The target is a cupin type-2 domain-containing protein: MAVIKAADAPRFELPGIEFTGLAAPSRGSGGLCTWRISVAPGVDSAPHTLDEDEVFMVTAGALRVTPDGEELSAGDAVVVLAGDPIAVRNAGSEPATAYIAIRAGFTPKMADGTAVDTPPWAR

The starting binder is a nanobody, numbered sequentially along its chain: QLQLVESGGGLVQAGGSMRLSCAASGTIYLYIMGWHRQAPGKQRELVAKIVSGKTYYDDSVKGRFTISRDNTKNTVYLQMNSLKVEDTAVYYCAAQLAYFGKKDYWGQGTQVTVSS

Modelled complex:
């Protein structure tokens, strides 16, 4: 059993996006990765893909997580299938938050086809 | 706003070696770091990039150049060995944010001149 306390969880920042690492192989989960994101108003990210299905569970604000997808609100969830583009957008005026779940060991691919390592919040 | 500053360029004789450095103003470990070069009258071209632990090289420099990074010093290096006159160019450090990034950051460049 591994408990990840919020006060001890590692945090990572990209422009306009904060990540809080939760379950991951380095934190006692061999099969699943989870993390939380906070997406600032006005963020409209570049797309990337993953080689595993990714679940987004929105908890606050409004968030689109695919280029042409439906805007999600608190309580909504979506599965983005392996190979389908992920791009986060917050067109609102408040931060949007979500939890993510995905199989451990996944590999992101940038829009130009470049494979990158598993993100540090999921290692 | 990430700022990149190249250093280490200059004049070197063919067959020689040189190491370029790129100092970043902030944390680079979430960036794809790379070196590009622009020879006189040519378009800027990718020389090398480092993606997490994996490196990529243009065929013209493979086996001669090595890119590396030191995340604790927020610095990227390009070790250039067996230099040729055709390696003469302005070398630019570039950073692309991995995963979600739209924006590339570029240094101002450092001149490398290889004389015969």
């Amino acid at each position: 059993m591994a408990v990840i306390k919020a006060a001890d969880a590692p945090r990572f920042e990209l422009p306009g996006i904060e990540f809080t690492g939760l379950a991951a192989p380095s934190r006692g989960s061999g099969g699943l990765c989870t993390w939380r994101i906070s997406v600032a108003p006005g963020v409209d990210s570049a797309p990337h893909t993953l080689d595993e299905d990714e679940v987004f569970m929105v908890t606050a604000g409004a968030l689109r997580v695919t280029p042409d997808g439906e805007e999600l609100s608190a309580g909504d969830a979506v599965v983005v299938l392996a190979g389908d583009p992920i791009a986060v957008r917050n067109a609102g005026s408040e931060p949007a938050t979500a939890y993510i779940a995905i199989r451990a060991g996944f590999t992101p691919k940038m829009a130009d086809g470049t494979a990158v390592d598993t993100p540090p919040w999921a290692r | 706003q990430l700022q990149l500053v190249e250093s280490g360029g200059g004049l070197v004789q063919a067959g020689g070696s040189m190491r370029l450095s790129c100092a970043a103003s902030g944390t680079i470990y979430l960036y794809i770091m790379g070196w590009h070069r622009q020879a006189p009258g040519k378009q800027r071209e990718l020389v090398a990039k480092i993606v997490s632990g994996k490196t990529y090289y243009d065929d013209s420099v493979k086996g001669r150049f090595t890119i590396s990074r030191d995340n604790t010093k927020n610095t990227v290096y390009l070790q250039m060995n067996s230099l040729k006159v055709e390696d003469t160019a302005v070398y630019y450090c570039a950073a692309q944010l991995a995963y979600f990034g739209k924006k590339d950051y570029w240094g101002q460049g450092t001149q490398v001149t290889v004389s015969s």

All structures and binding outcomes here are computational predictions, and none has been measured.

The first candidate carries V51->Y in CDR2, where valine rests against the target's T114 and V116. Modelled in complex, it seems to bind about as well as the starting design, which remains the baseline. Tyrosine keeps only the V116 contact, so the extra bulk appears to add little.

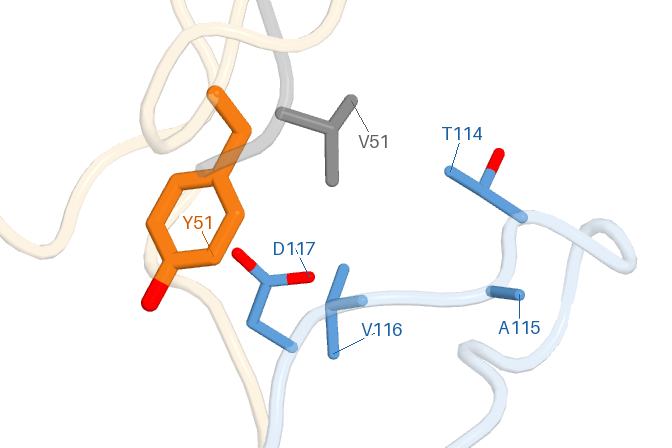
V51->Y is shown with the old side chain in gray, the new one in orange and target residues T114 to D117 in blue. Each close-up shows one of several predicted models, with close polar atoms joined by dashes; some don't hold up in repeat predictions, and the text doesn't count them.

The next candidate combines I32->P in CDR1 with Q96->I, Y99->R and F100->H in CDR3. I32 touches target M110 and V116, and Q96 grazes M110. Y99 hydrogen-bonds to target H48 and D117, while F100 sits among target L14, I17, F19 and V88. This binder is predicted to engage the target far less tightly than the baseline. No reliable pose emerges. Losing two well-packed aromatic rings is a plausible cause, though the mutations cannot be separated.

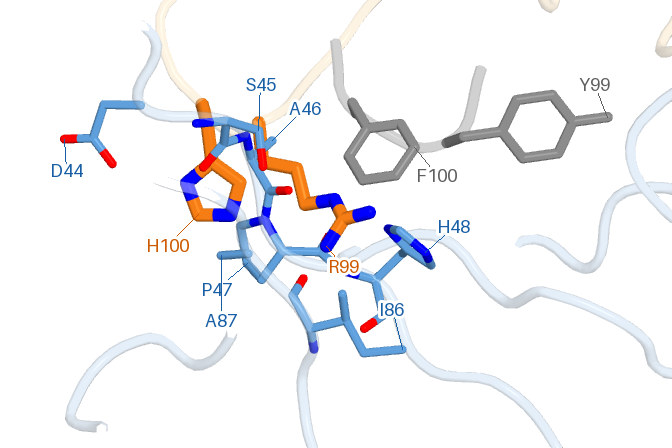
Y99->R and F100->H are overlaid on the baseline pose near target D44 to H48.

A98->I enlarges a CDR3 alanine that only brushes target L14 and M110. With it, the modelled binder appears to hold the target about as tightly, and the baseline stays. Isoleucine reaches target M110 and V116, but the binder's I32 loses V116, so one contact may simply replace another.

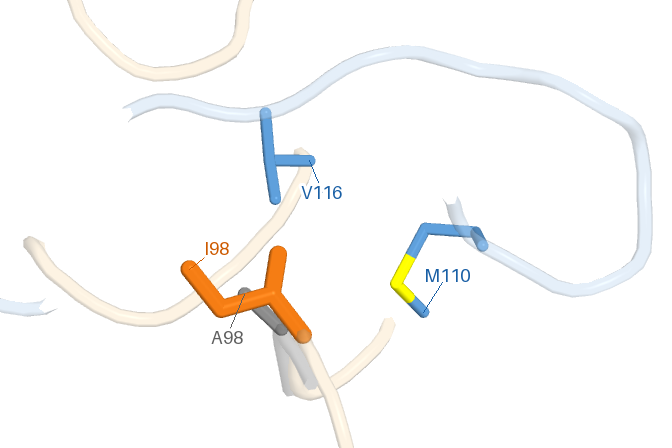
A98->I is shown beside target M110 and V116.

F100->Q replaces the CDR3 ring that lies against target L14, I17, F19, S45, H48 and V88, at a position whose backbone pairs with target A46. The prediction flags a large affinity loss. The binder cannot be placed with confidence, probably because a polar amide is a poor partner for this largely hydrophobic pocket.

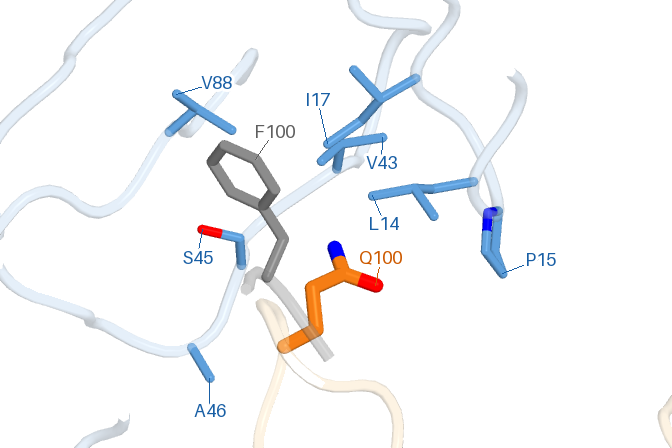
F100->Q is overlaid on the baseline pose near target L14, I17 and V88.

Q96->M, Y99->V, F100->N and K102->S all fall in CDR3. They replace the glutamine near target M110, both packed aromatics, and a lysine that forms a salt bridge with target D44. Once they are in the sequence, affinity is expected to be far lower. There is no dependable pose to inspect, but another amide at position 100 may be enough to explain the loss.

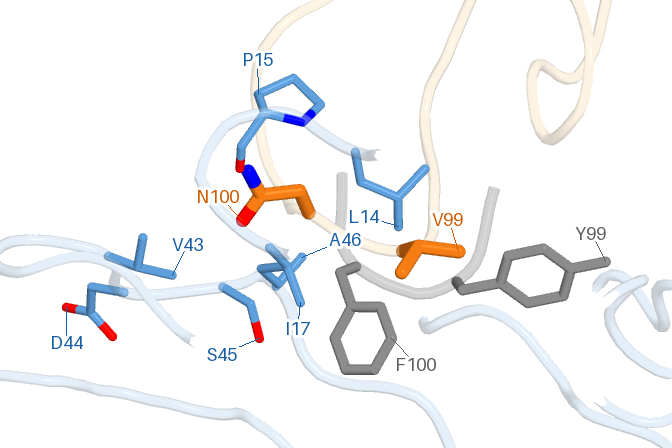
Y99->V and F100->N are overlaid on the baseline pose near target L14, I17 and D44.

Y99->F removes only a hydroxyl. The tyrosine lies against target P108, V116, P119 and W121, and its side chain hydrogen-bonds to the backbone of target D117. The variant is computed to bind less strongly than the baseline. Its pose is uncertain, but phenylalanine cannot make that hydrogen bond, which suggests that the hydroxyl contributes.

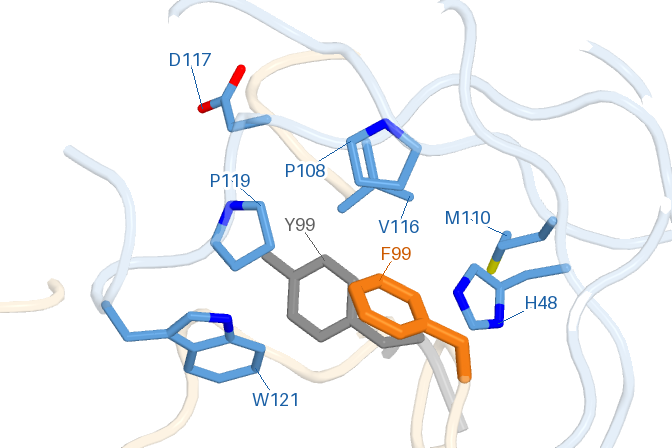
Y99->F is shown among target P108, V116, D117 and W121.

F100->S puts a small polar residue in place of the ring nestled against target L14, I17, F19 and V88. In the model, this variant is seemingly a far weaker binder. It finds no convincing pose. As with glutamine, the likely problem is the loss of nonpolar surface in the pocket.

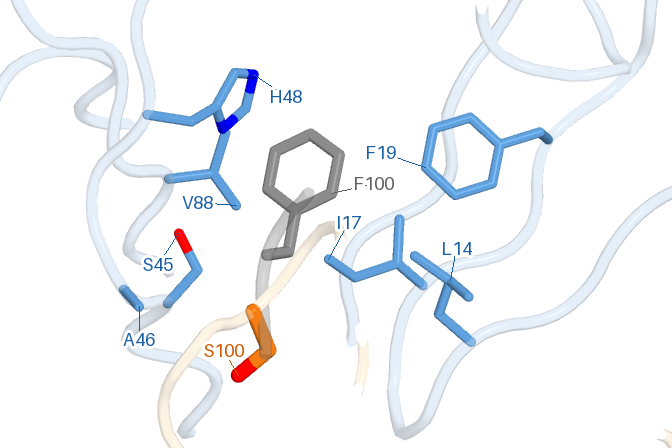
F100->S is overlaid on the baseline pose among target L14, I17, F19 and V88.

S52->Y changes a CDR2 serine that touches target D117 and hydrogen-bonds to its backbone. The binder bearing it is predicted to engage the target less tightly than the baseline. Its placement is unresolved, but a tyrosine hydroxyl probably sits too far out to reproduce the serine's close hydrogen bond.

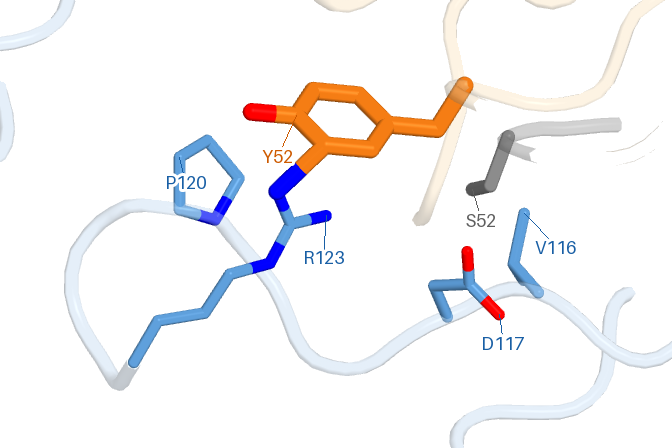
S52->Y is shown near target V116, D117, P120 and R123.

Another candidate joins Y29->E in CDR1 with F100->M and K102->G. Y29 leans on target P120, F100 fills the hydrophobic pocket, and K102 pairs with target D44. With these mutations, predicted binding appears about as tight, and the baseline is kept. Methionine contacts target L14, I17, F19, H48 and V88, suggesting that a flexible nonpolar chain can stand in for the ring. E29 has no stable partner and the D44 salt bridge is gone, while the binder's Y99 picks up target P120.

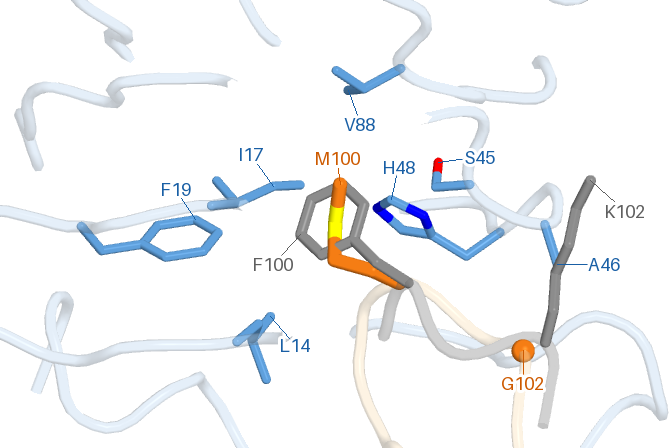
F100->M and K102->G are shown with target L14, I17, F19, A46 and H48.

L30->I in CDR1 comes with K49->L and S52->N in CDR2. L30 touches target P120, while K49 and S52 hydrogen-bond to target T114 and D117, respectively. The model flags a large drop in affinity. No trustworthy pose results. Disturbing two hydrogen bonds to the same target loop could be responsible, although no mutation is isolated.

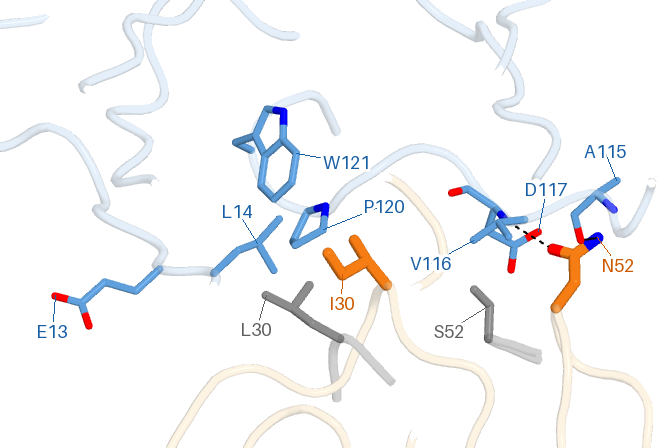
S52->N and L30->I are shown near target V116, D117 and P120.

Y29->E and F100->M return, now with K54->S in CDR2 and G101->K in CDR3. Y29 and F100 contact target P120 and the pocket, K54 has no lasting contact, and G101 grazes target A46. With all four in place, affinity is expected to be higher, and this candidate becomes the baseline. E29 forms a salt bridge with target R123, and K101 forms one with target D44 while lying along S45 and A46. M100 shifts to target L14 and P15, and the backbone of Y99 switches its hydrogen bond from target H48 to A46. The two charge pairs may drive the gain, but the credit belongs to the set.

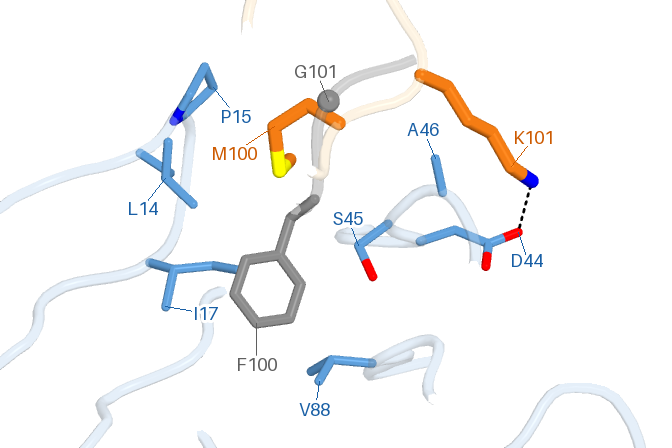
F100->M and G101->K are shown with target L14, P15 and D44 to A46.

K49->W and G53->Y in CDR2 are combined with Y99->T. In the new baseline, K49 bonds with target D112 and T114, G53 skims target D117, and Y99 contacts target L14, H48, P108 and M110. The variant is computed to bind far less strongly than the baseline. Without a reliable pose the cause is uncertain, but it removes a salt bridge and a central ring while possibly crowding CDR2.

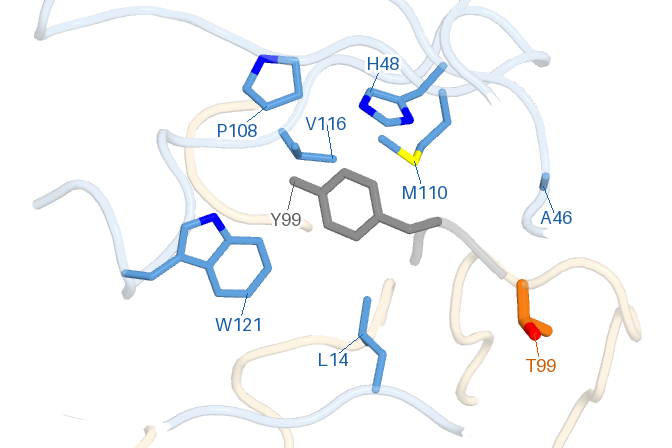
Y99->T is overlaid on the baseline pose among target L14, H48, P108 and M110.

D104->P alters a CDR3 residue that makes no consistent contact with the target. The modelled variant is seemingly a stronger binder and becomes the baseline. Proline makes no consistent contact either, so contacts do not explain the gain. It might restrict the loop to a shape suited to binding.

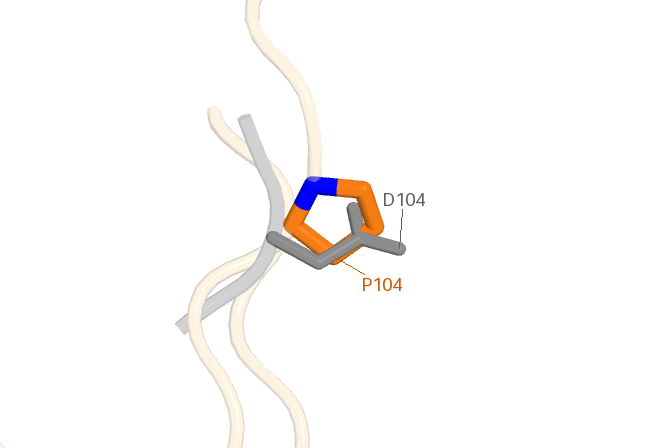
D104->P is shown with no target residue close enough to draw.

E29->Y, S52->H, A98->Y and K101->W introduce rings across all three CDRs. E29 and K101 pair with target R123 and D44, S52 touches target D117, and A98 brushes target L14 and M110. This binder is predicted to engage the target far less tightly than the baseline. Its pose is undetermined, and both the loss of the charge pairs and the added bulk are plausible causes.

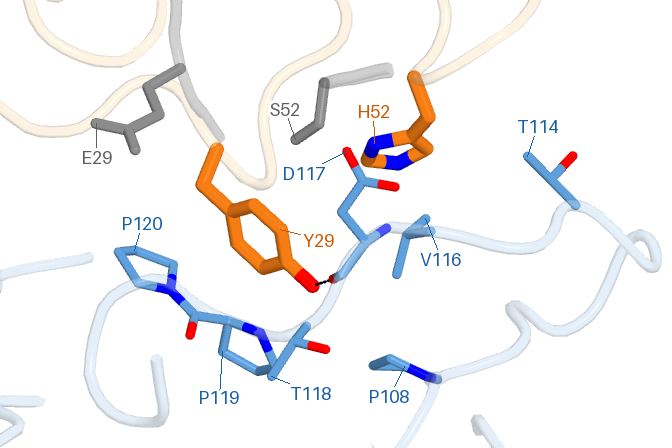
E29->Y and S52->H are shown near target V116 to P120.

A98->I is tried again, together with I32->V and Q96->K. Here I32 touches target T114, Q96 has no steady partner, and A98 lies just within reach of target L14 and M110. With these mutations, the modelled binder appears to bind more tightly, and it becomes the baseline. I98 packs against target M110, while V32 and K96 make no stable contact. The binder's S52 and S54 gain hydrogen bonds to the target backbone at D117 and A115, though K49 loses its bond to target T114. Since A98->I alone made little difference earlier, any benefit from it may depend on context, such as a smaller residue at position 32.

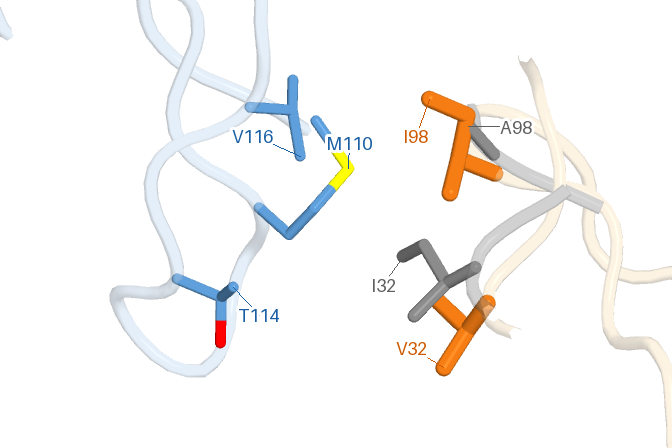
A98->I and I32->V are shown with target M110, T114 and V116.

The next candidate carries S52->Y, L97->V and Y99->W. S52 hydrogen-bonds to target D117, L97 in CDR3 covers target L14 and P15, and Y99 meets target L14, H48, M110 and W121. Once these mutations are made, predicted affinity is far lower. Y52 spreads onto target P119 and P120 but loses the hydrogen bond, V97 keeps only P15, and W99 trades W121 for target P108 and V116. The binder's E29 also parts from target R123. The added packing apparently cannot make up for these losses.

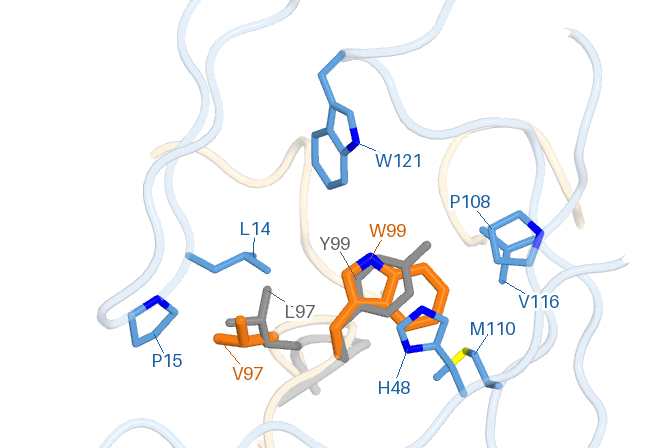
Y99->W and L97->V are shown with target L14, P15, H48 and M110.

E29->F, S52->N, Y99->F and M100->L are applied together. They affect the salt bridge to target R123, the hydrogen bond to target D117, the central tyrosine, and the methionine lying on target L14, P15 and I17. The prediction flags a large affinity loss. F29 touches target F12 and P120 in place of the salt bridge, N52 lacks the hydrogen bond, and L100 leaves L14 and I17. F99 retains the tyrosine's contacts, so the other mutations may matter more here, although Y99->F alone weakened predicted binding earlier.

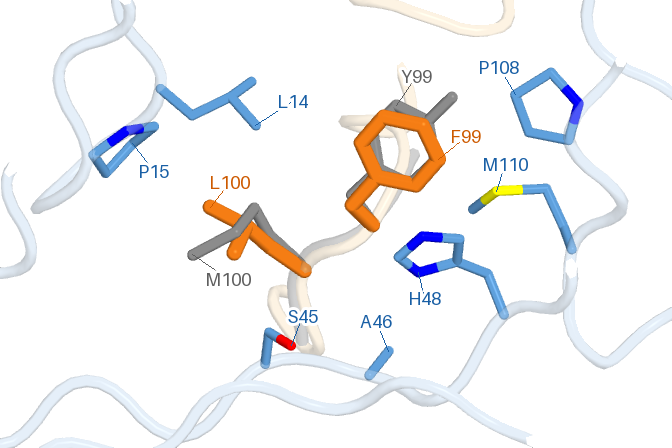
Y99->F and M100->L are shown with target L14, P15, S45 and H48.

E29->D is combined with K96->R, K101->G and K102->G. E29 pairs with target R123 and K101 with target D44, while K96 and K102 have no persistent contact. The variant is computed to bind far less strongly than the baseline. D29 preserves its salt bridge, but G101 loses D44 and only grazes target A46. That loss is a likely cause, and two adjacent glycines may also loosen CDR3.

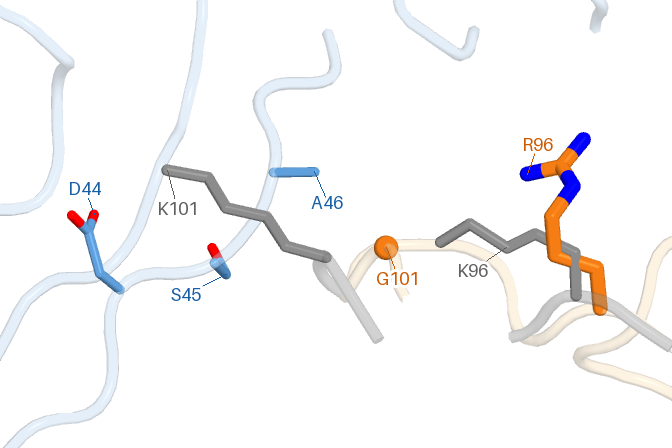
K101->G and K96->R are shown with target D44, S45 and A46.

The best design overall carries Y29->E, I32->V, K54->S, Q96->K, A98->I, F100->M, G101->K and D104->P. Its interface is modelled with confidence, and it is predicted to bind far better than the starting design.

Its sequence is: QLQLVESGGGLVQAGGSMRLSCAASGTIELYVMGWHRQAPGKQRELVAKIVSGSTYYDDSVKGRFTISRDNTKNTVYLQMNSLKVEDTAVYYCAAKLIYMKKKPYWGQGTQVTVSS

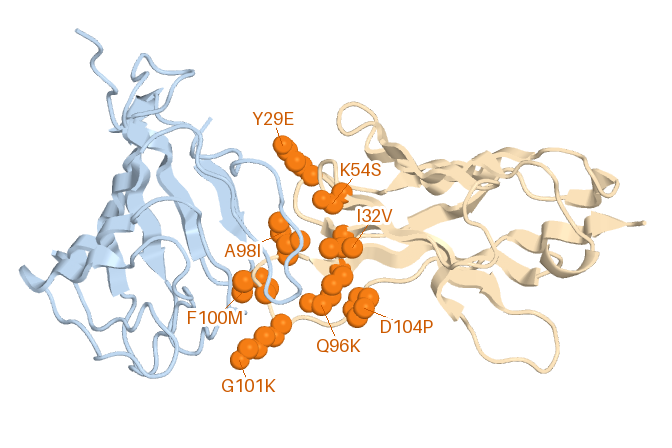
The whole complex is shown with the target in pale blue, the binder in pale orange and the side chains that differ from the start as orange spheres.

Against this target, the predictions favor a hydrophobic CDR3 core at binder positions 97 to 100. L97 covers target L14 and P15, I98 meets target M110, and Y99 lies among target L14, H48, M110 and W121 with its backbone bonded to A46. Tyrosine is preferred at 99, since every candidate that replaces it is predicted to bind more weakly. Position 100 suits a sizeable nonpolar side chain, either phenylalanine or methionine.

Around that core, the predictions favor an acidic residue at binder position 29 facing target R123, a lysine at 101 facing target D44, and serines at 52 and 54 that reach the target backbone at D117 and A115. Proline at 104 is also favored, despite having no steady contact. The models argue against polar residues at 100 and larger residues at 52 and, on the evidence of combined mutations only, against giving up the salt bridges for aromatic bulk or glycine.